# Antibody variants against a bacterial PIN domain-containing protein

The target is a bacterial PIN domain-containing protein: MRVFLDANVIFAAAISPDGRCNALFELASAGYCALLTSPHALEETRRNITAKYPEALTRLERDLIPKLIIVGEAPVSRVNWAMEMGLPLKDAPILATAVENRADLLVTGDKKHFGSFYGQILEGVTVVDPAEAIALLLNQEKL

The starting antibody Fv, with heavy and light chains each numbered sequentially: VH: QVQLVQSGAEVKKPGASVKVSCKAFGYTFTDHYIHWVRQAPGQGLEWVGWINPNKGSANYAQKFQGRVTMTRDTSISTAYMELSRLRSDDTAVYYCARHDMLKKNFDIWGQGTMVTVSS VL: DIQMTQSPSSVSASVGDRVTIACRASESIGTKLNWYQQRPGKAPQLLIYAASNLQSGVPSRFSGSGSGTDFTLTINSLQPEDFATYYCQQSYRYPLTFGGGTKLEIK

Modelled complex:
């Protein structure tokens, strides 16, 4: 099960060890899924943590990043497709990269730009918020 | 046991509305979307739309936009589909189905509700 | 919208036969294809998801294959209880769409 994380999800996991975004990393360690992200999303997370919550930087680098699989960025044609779906240029690469790398889920907390996509299946990728992702992964374990 | 149980058959006149219920058992109702799929007599399957039981948001096939409303009552684990301005070609069995958004399939189906629209 | 075409529309076979049902998508859908069985007067039941994964409780005589646009459901050693209509369904994007069905008759 391949789960692509938006930068805001990685950020939230770093600053709130008891939060739902961190629970995704615990599920990955337990073997429920593989966590994917892009180099761009990871660098955005590093910049925001360094600027806003530098005390979480060690947790990000030591505890979270080793649990991530860094995948290749989507080509411009896929990014253009994501913009045609209604995403702004800032967010279009996130959806495009999830689709290009055949993720099963794209997880994002950005309700402002991704809110209309929650529950959608876009080129095989389901867009969900962190709470939905946790519920789906836990229900997968029930055999 | 996990199951979906639907309301009984309905006979309606053209122009009326029908509301079909779908009660969930054996799982956490708000953890899965409920989809509605219909099947006209002797025909194939047609997707109508879905509802997110947790948020109450819904999405409809373009063909039904403006005539269908999907709702739920989480206190009794029940989803509803209401179809208005009924026509004879709305005669079908209406199924609710639990959608697994991770595996992207319909793993549990209700027994179906026959809706007959006739003058 | 993604159109799903099944063939044949019906097939007759004997108990013990190997039966193959084809499904074609109007565009590439990767492996995002499901197969359902519908017995007369009953709701559909999931057989196979993601082209080739057998749903829990489904007999191992059922198998699925394919990717892109061309998919196959195979029943090895047909049994009397396999009399049903079979539907493919794409899970690649909305609206979700089904094939027209293949009615399997057992002789």
């Amino acid at each position: 099960m391949r789960v692509f994380l938006d930068a805001n999800v990685i950020f939230a996991a770093a600053i709130s060890p008891d939060g739902r975004c961190n629970a995704l990393f615990e599920l990955a360690s337990a073997g429920y899924c593989a966590l994917l992200t892009s180099p761009h999303a990871l660098e955005e997370t590093r910049r925001n943590i360094t600027a806003k919550y530098p005390e979480a930087l060690t947790r990000l680098e030591r505890d979270l990043i080793p649990k991530l699989i860094i995948v290749g960025e989507a080509p411009v044609s896929r990014v253009n497709w994501a913009m045609e779906m209604g995403l702004p240029l800032k967010d279009a690469p996130i959806l495009a990269t999830a689709v290009e790398n055949r993720a099963d889920l794209l997880v994002t907390g950005d309700k402002k730009h991704f809110g209309s996509f929650y529950g959608q299946i876009l080129e095989g990728v389901t867009v969900v918020d962190p709470a939905e992702a946790i519920a789906l992964l836990l229900n997968q374990e029930k055999l | 046991q996990v199951q979906l149980v639907q309301s009984g058959a309905e006979v309606k006149k053209p122009g009326a509305s029908v509301k079909v219920s779908c009660k969930a058992f054996g799982y956490t109702f708000t953890d899965h979307y409920i989809h509605w799929v219909r099947q006209a007599p002797g025909q194939g399957l047609e997707w109508v739309g879905w509802i997110n039981p947790n948020k109450g948001s819904a999405n409809y096939a373009q063909k039904f936009q403006g005539r269908v409303t999907m709702t739920r009552d989480t206190s009794i684990s029940t989803a509803y589909m209401e179809l208005s301005r009924l026509r004879s070609d709305d005669t079908a069995v209406y199924y609710c189905a639990r959608h697994d958004m991770l595996k992207k399939n319909f793993d549990i189906w209700g027994q179906g509700t026959m809706v007959t629209v006739s003058s | 919208d993604i159109q799903m075409t099944q063939s044949p529309s019906s097939v007759s076979a004997s108990v013990g036969d190997r039966v193959t049902i084809a499904c074609r998508a109007s565009e590439s859908i990767g492996t995002k294809l499901n197969w359902y069985q519908q017995r007369p007067g009953k709701a559909p039941q999931l057989l196979i998801y993601a082209a080739s994964n057998l749903q829990s409780g489904v007999p191992s005589r059922f198998s699925g294959s394919g990717s892109g646009t061309d998919f196959t459901l195979t029943i090895n050693s047909l049994q009397p209880e396999d009399f049903a209509t079979y539907y493919c369904q794409q899970s690649y994007r909305y609206p979700l769409t089904f094939g027209g069905g293949t009615k399997l008759e057992i002789k």

All structures and binding outcomes here are predictions from modelled interfaces, not measurements.

## Light chain: Y to E at position 94

Light Y94 rests against target Q120 and I121. With E in its place, predicted affinity rises sharply, and this mutant becomes the parent sequence, the design on which further changes are made.

The glutamate still touches Q120, and both its backbone and its side chain hydrogen bond to the backbone of I121. These bonds probably anchor the loop to the target strand, outweighing hydrogen bonds that the heavy chain loses to target T126 and E132.

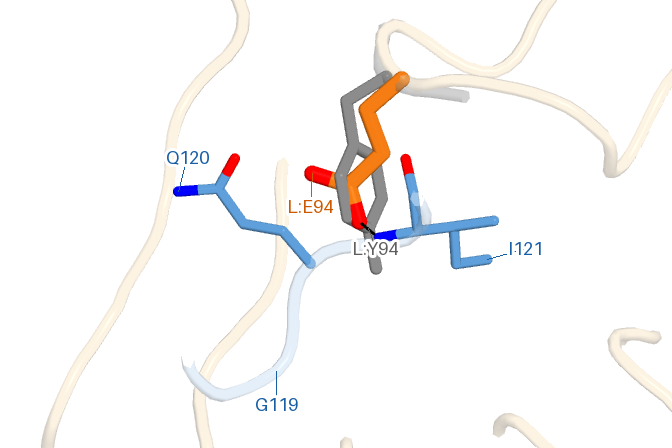
Light Y to E at position 94 beside target G119, Q120 and I121, with the old side chain gray, the new one orange and the target blue. Throughout, dashed lines are the polar contacts of just the one model drawn; a bond that most other predictions lack is treated as absent in the text.

## Heavy chain: M to R at position 101

Heavy M101, in CDR-H3, lies against target T126 and L136. With R here, the antibody is expected to hold the target less firmly, so M stays.

Arginine keeps L136 and forms a salt bridge with target E132, but leaves T126. The new charge pair apparently does not repay the lost contact or the cost of partly burying a charge.

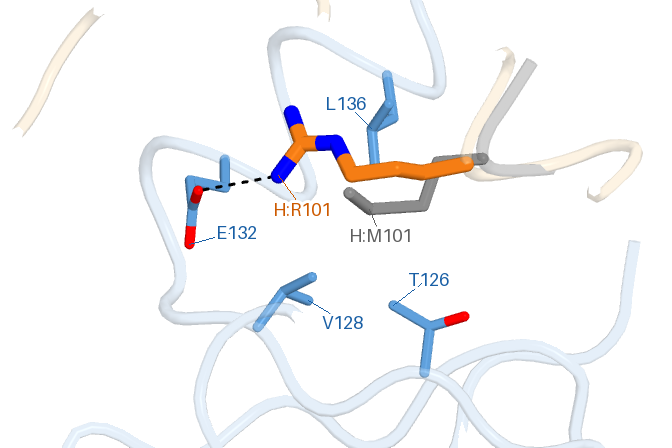
Heavy M to R at position 101, with target T126, E132 and L136.

## Light chain: K to N at position 32 and Y to R at position 92

Light K32 forms a salt bridge with target D104, while light Y92 packs and hydrogen bonds along target E123 and G124. Changing them to N and R is predicted to leave binding about where it was, and neither is kept.

The D104 bridge disappears. Light R92 retains the backbone bonds and pairs with E123, but stops packing on G124 and approaches the like-charged target R78. Heavy K104 picks up contact with G124. Gains and losses may simply cancel.

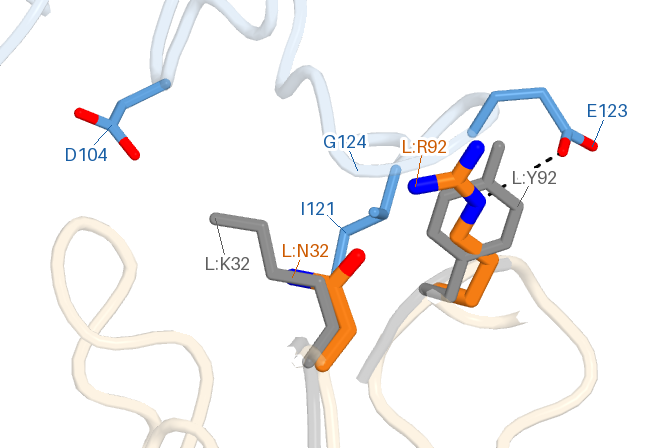
Light K to N at position 32 and Y to R at position 92, with target D104, E123 and G124.

## Light chain: G to R at position 30

Light G30, in CDR-L1, has no lasting contact with the target. The R mutant is predicted to bind about equally well, so the parent sequence stands.

Arginine reaches target R102, where added packing may be offset by repulsion between positive charges. Light Y92 also loses its side-chain hydrogen bond to target E123.

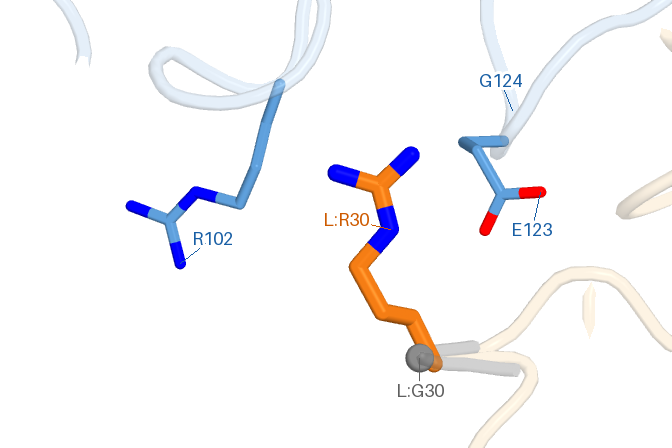
Light G to R at position 30, with target R102, E123 and G124.

## Light chain: K to R at position 32

Light K32, the partner of target D104, becomes R and keeps its charge. No real effect on affinity is expected, and K stays.

Arginine preserves the salt bridge, touches target G124 and hydrogen bonds to the backbones of A103 and G124. These extra contacts bring no evident benefit, perhaps because they only replace bonds to water.

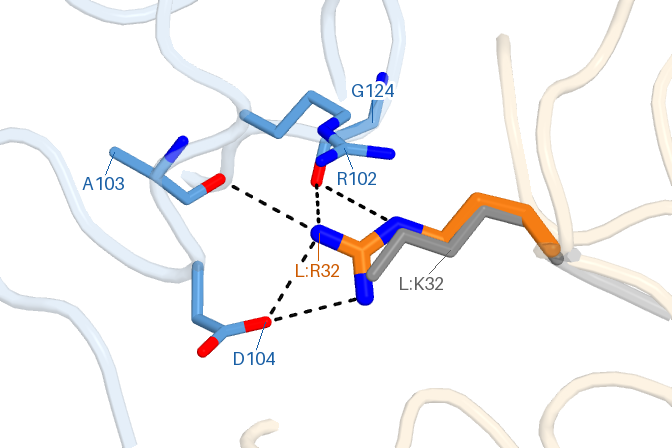
Light K to R at position 32, with target A103, D104 and G124.

## Light chain: Y to K at position 92

Light Y92, which covers target E123 and G124, becomes K. Relative to the parent sequence, this mutant is predicted to bind worse and is dropped.

Lysine keeps the backbone bonds and gains a salt bridge with E123, but the G124 packing goes, as does the bridge from light K32 to target D104. The double mutant with light R92 tolerates similar losses, possibly because heavy K104 covers G124 there.

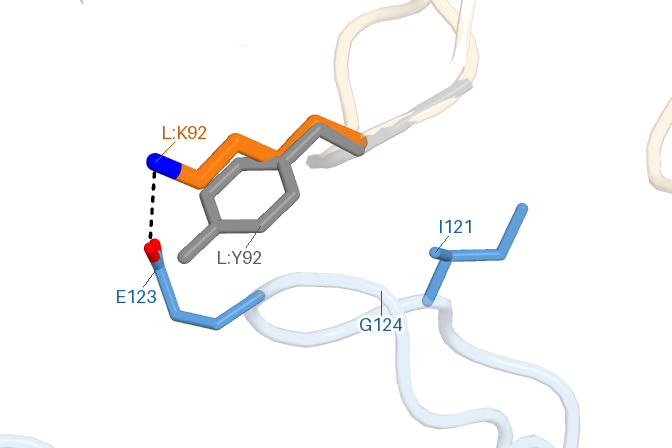
Light Y to K at position 92, with target I121, E123 and G124.

## Heavy chain: D to S at position 31; light chain: R to K at position 93

Heavy D31 hydrogen bonds to target N139, and light R93 pairs with target E123. With S and K in their places, computed affinity hardly moves, and the parent sequence is unchanged.

Serine only grazes N139, while lysine maintains the salt bridge. This suggests that the aspartate's bond is dispensable and that either positive residue can serve E123, though neither change is tested alone.

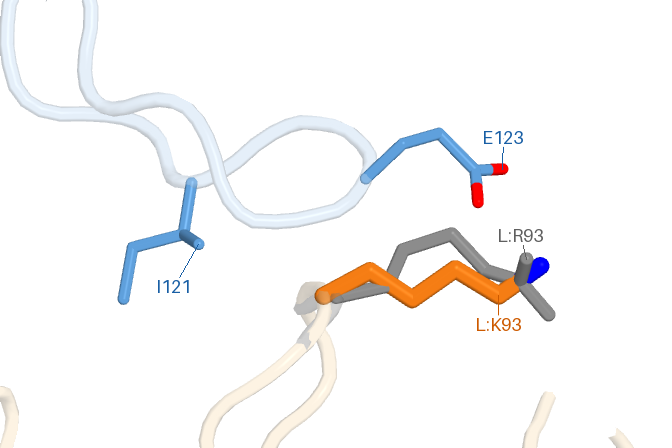
Light R to K at position 93, with target I121 and E123.

## Heavy chain: L to D at position 102

Heavy L102 nestles among target M1, L105, L136 and Q140. With D here, the antibody is predicted to grip the target far less firmly, so L stays.

Only the M1 contact survives. The patch is largely hydrophobic, and a short, charged side chain probably can neither fill it nor shed its water cheaply.

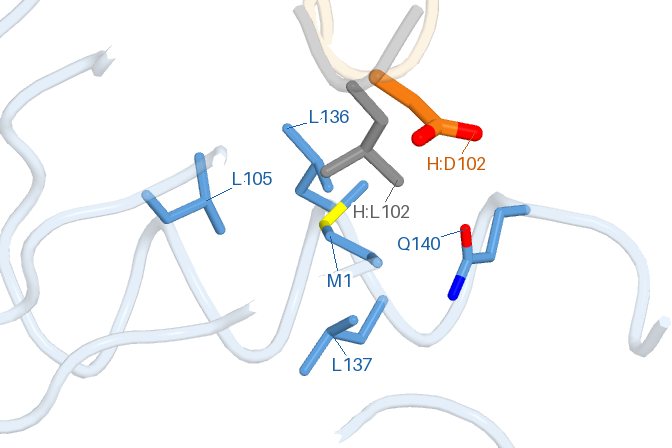
Heavy L to D at position 102, with target M1, L105, L136 and Q140.

## Light chain: L to V at position 96

Light L96 just brushes target I121. Changing it to V is predicted to make a poorer binder than the parent sequence, which keeps L.

The shorter valine makes no consistent target contact. So faint a lost contact hardly explains the result, and leucine may also support the neighboring loops.

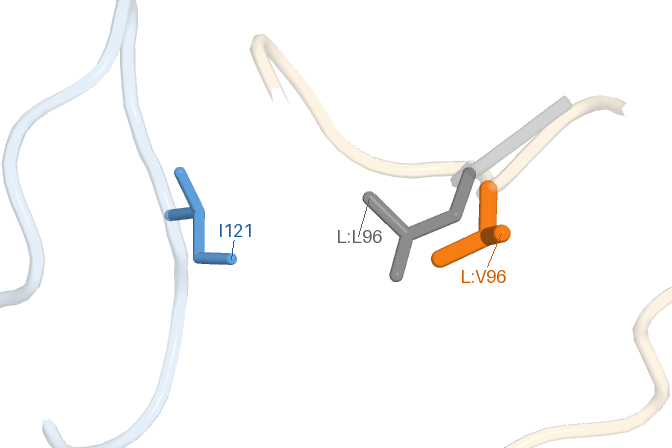
Light L to V at position 96, with target I121.

## Heavy chain: W to T at position 50

Heavy W50, in CDR-H2, lies on target G119. The T mutant is expected to bind far worse and is set aside.

It has no reliable modelled pose, so its contacts cannot be described. Glycine leaves the target backbone exposed to a broad, flat ring, and threonine is likely too small to cover that surface.

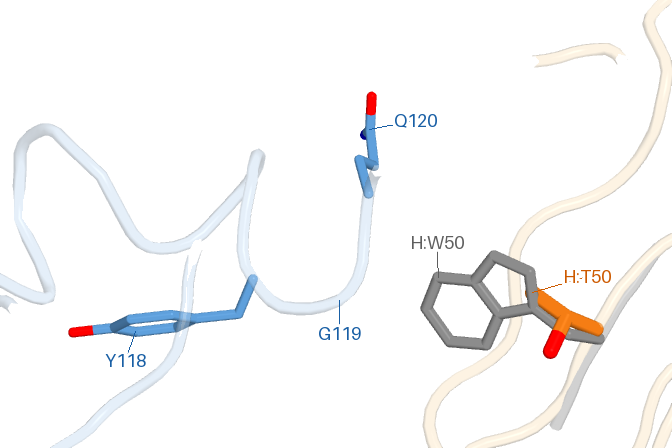
Heavy W to T at position 50, with target Y118, G119 and Q120.

## Heavy chain: N to Y at position 52

Heavy N52, only in marginal contact with target E132, becomes Y. The expected effect on affinity is detrimental, and N stays.

Tyrosine presses against E132 without hydrogen bonding to it. The ring may screen the carboxylate from water while offering no polar partner in return.

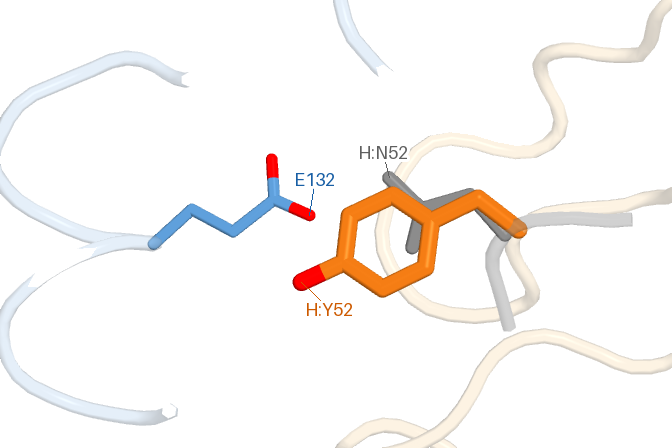
Heavy N to Y at position 52, with target E132.

## Heavy chain: M to N at position 101

Heavy M101, resting on target T126 and L136, becomes N. This mutant is predicted to bind much like the parent sequence and is not carried forward.

Asparagine keeps both contacts and hydrogen bonds to target E132, while its backbone bonds to T126. Heavy K104 also gains contacts with target V125 and T126. A neutral amide evidently fits, although its bonds may only repay the cost of burying it.

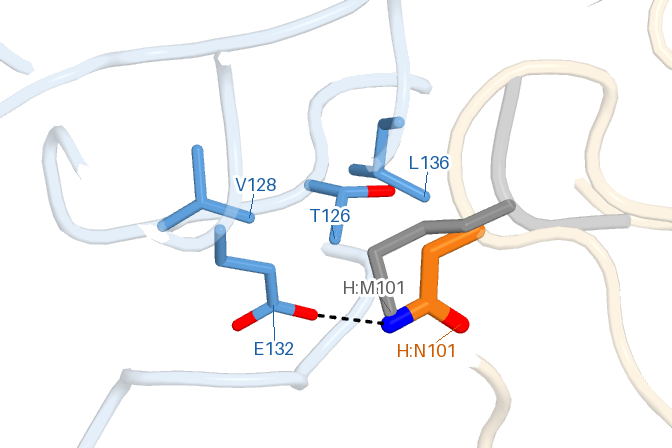
Heavy M to N at position 101, with target T126, E132 and L136.

## Light chain: Y to H at position 92

Light Y92, lying along target E123 and G124, becomes H. Under this change, modelled affinity falls, so Y stays.

Histidine preserves the hydrogen bonds and the E123 packing but no longer packs against G124. That points to the reach of the larger ring as part of tyrosine's value.

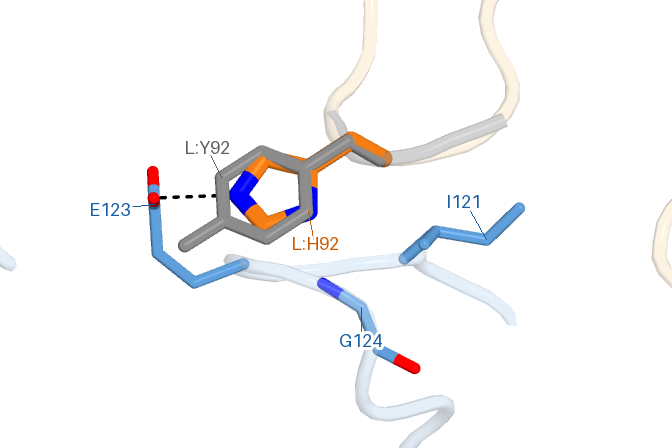
Light Y to H at position 92, with target I121, E123 and G124.

## Heavy chain: D to N at position 100

Heavy D100 sits in CDR-H3 without a stable target contact. With N here, the antibody is expected to hold on about as firmly, and the parent sequence keeps D.

Asparagine does not engage the target either, so this charge seems to matter little. Heavy D31 loses its bond to target N139, another sign that this bond contributes little.

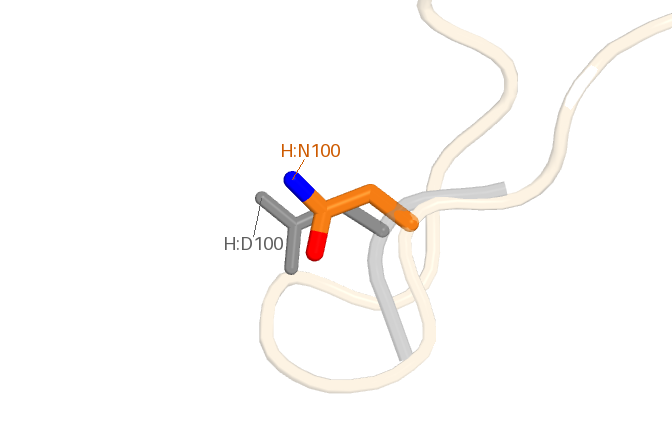
Heavy D to N at position 100, with no target residue near enough to draw.

## Heavy chain: Y to F at position 33; light chain: Y to M at position 92

Heavy Y33 touches target G119 and E132 and hydrogen bonds to the latter, while light Y92 covers target E123 and G124. Changing them to F and M is predicted to leave a weaker binder, so both tyrosines stay.

Phenylalanine keeps only G119, with heavy N52 and K55 taking up E132. Methionine retains the backbone bonds and E123 packing, but loses the side-chain hydrogen bond and G124 packing. Either change, or both, could be responsible.

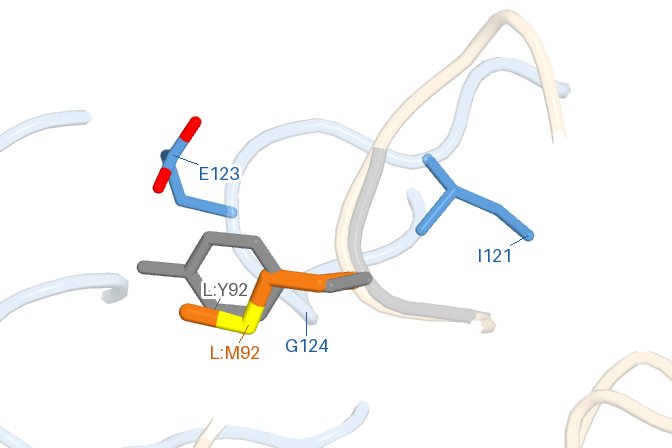
Light Y to M at position 92, with target I121, E123 and G124.

## Heavy chain: D to T at position 31; light chain: G to R at position 30

Heavy D31 bonds to target N139, and light G30 has no regular target partner. The mutant with T and R in their places is predicted to bind better and becomes the parent sequence.

Threonine only skims N139, and arginine leans on target R102 despite their like charges. The same arginine has no predicted effect alone, where light Y92 loses a bond to target E123 that survives here. The contacts do not clearly explain the gain, and neither change can take sole credit.

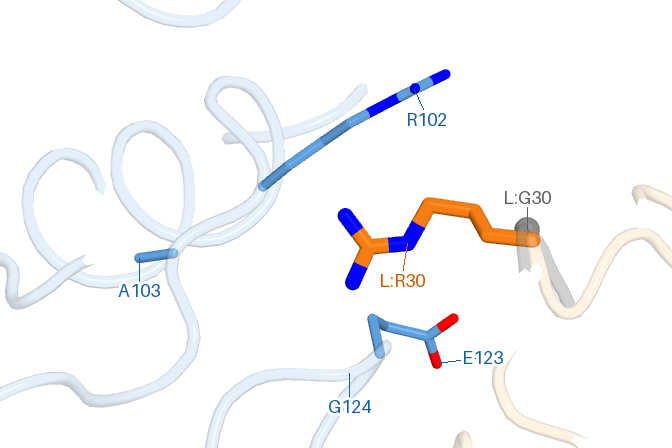
Light G to R at position 30, with target R102, A103, E123 and G124.

## Heavy chain: M to Q at position 101

In this new parent sequence, heavy M101 still touches target T126 and L136, and now becomes Q. The predicted effect on affinity is beneficial, and the change is kept.

Glutamine retains L136, bonds through its backbone to T126, and reaches the backbone of target G119 with its side chain. Elsewhere, heavy L102 gains target L137, heavy K104 bonds to T126, and the backbone of heavy T31 bonds to target N139. Glutamine may suit the site because it is uncharged, unlike arginine, and longer than asparagine, though those mutants come from an earlier parent sequence.

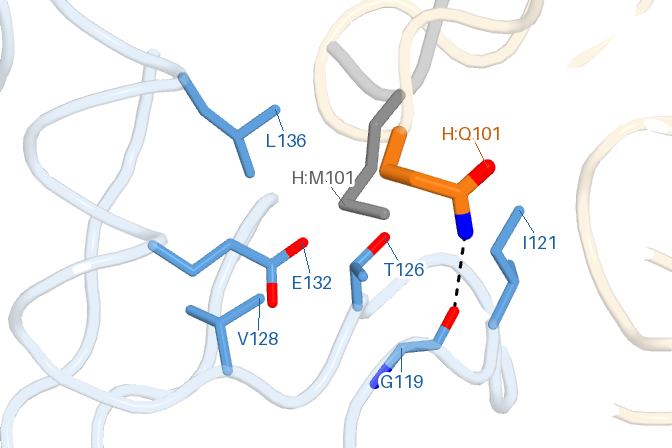
Heavy M to Q at position 101, with target G119, T126 and L136.

## The resulting design

The best design combines light Y to E at position 94, light G to R at position 30, heavy D to T at position 31 and heavy M to Q at position 101: VH: QVQLVQSGAEVKKPGASVKVSCKAFGYTFTTHYIHWVRQAPGQGLEWVGWINPNKGSANYAQKFQGRVTMTRDTSISTAYMELSRLRSDDTAVYYCARHDQLKKNFDIWGQGTMVTVSS VL: DIQMTQSPSSVSASVGDRVTIACRASESIRTKLNWYQQRPGKAPQLLIYAASNLQSGVPSRFSGSGSGTDFTLTINSLQPEDFATYYCQQSYREPLTFGGGTKLEIK

It is predicted to bind far better than the start, and its interface is modelled with confidence.

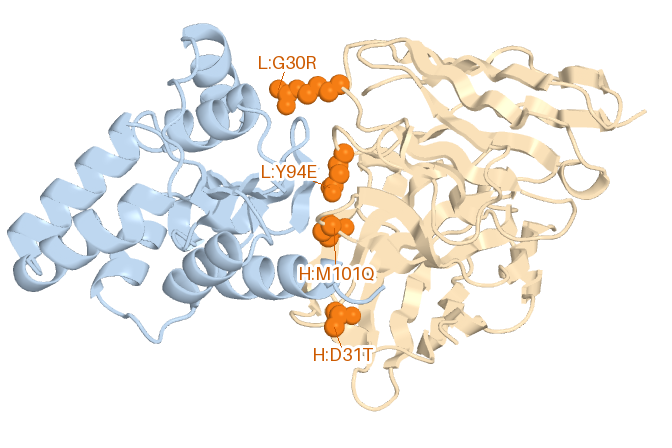
The whole final complex, with the target pale blue, the antibody pale orange and the side chains that differ from the start as orange spheres.

## What this target wants

The predictions favor polar side chains that reach the backbone of the target strand around G119 and I121: glutamate at light 94 and glutamine at heavy 101. Heavy K104 similarly bonds to the backbone of target D104 and G124, though it is never varied.

They also favor close packing, with leucine at heavy 102 on the hydrophobic patch around target L105 and L136, tryptophan at heavy 50 over target G119, and tyrosine at light 92 across target E123 and G124. Lysine or arginine appears to serve at light 32 and 93, opposite target D104 and E123. Heavy T31 and light R30 are favored as a pair.

The changes to avoid, by these predictions, are aspartate at heavy 102, arginine at heavy 101, a bulky ring at heavy 52, and smaller side chains at heavy 50 or at light 92 and 96. An added salt bridge is not enough by itself, since no mutant that gains one is predicted to bind better.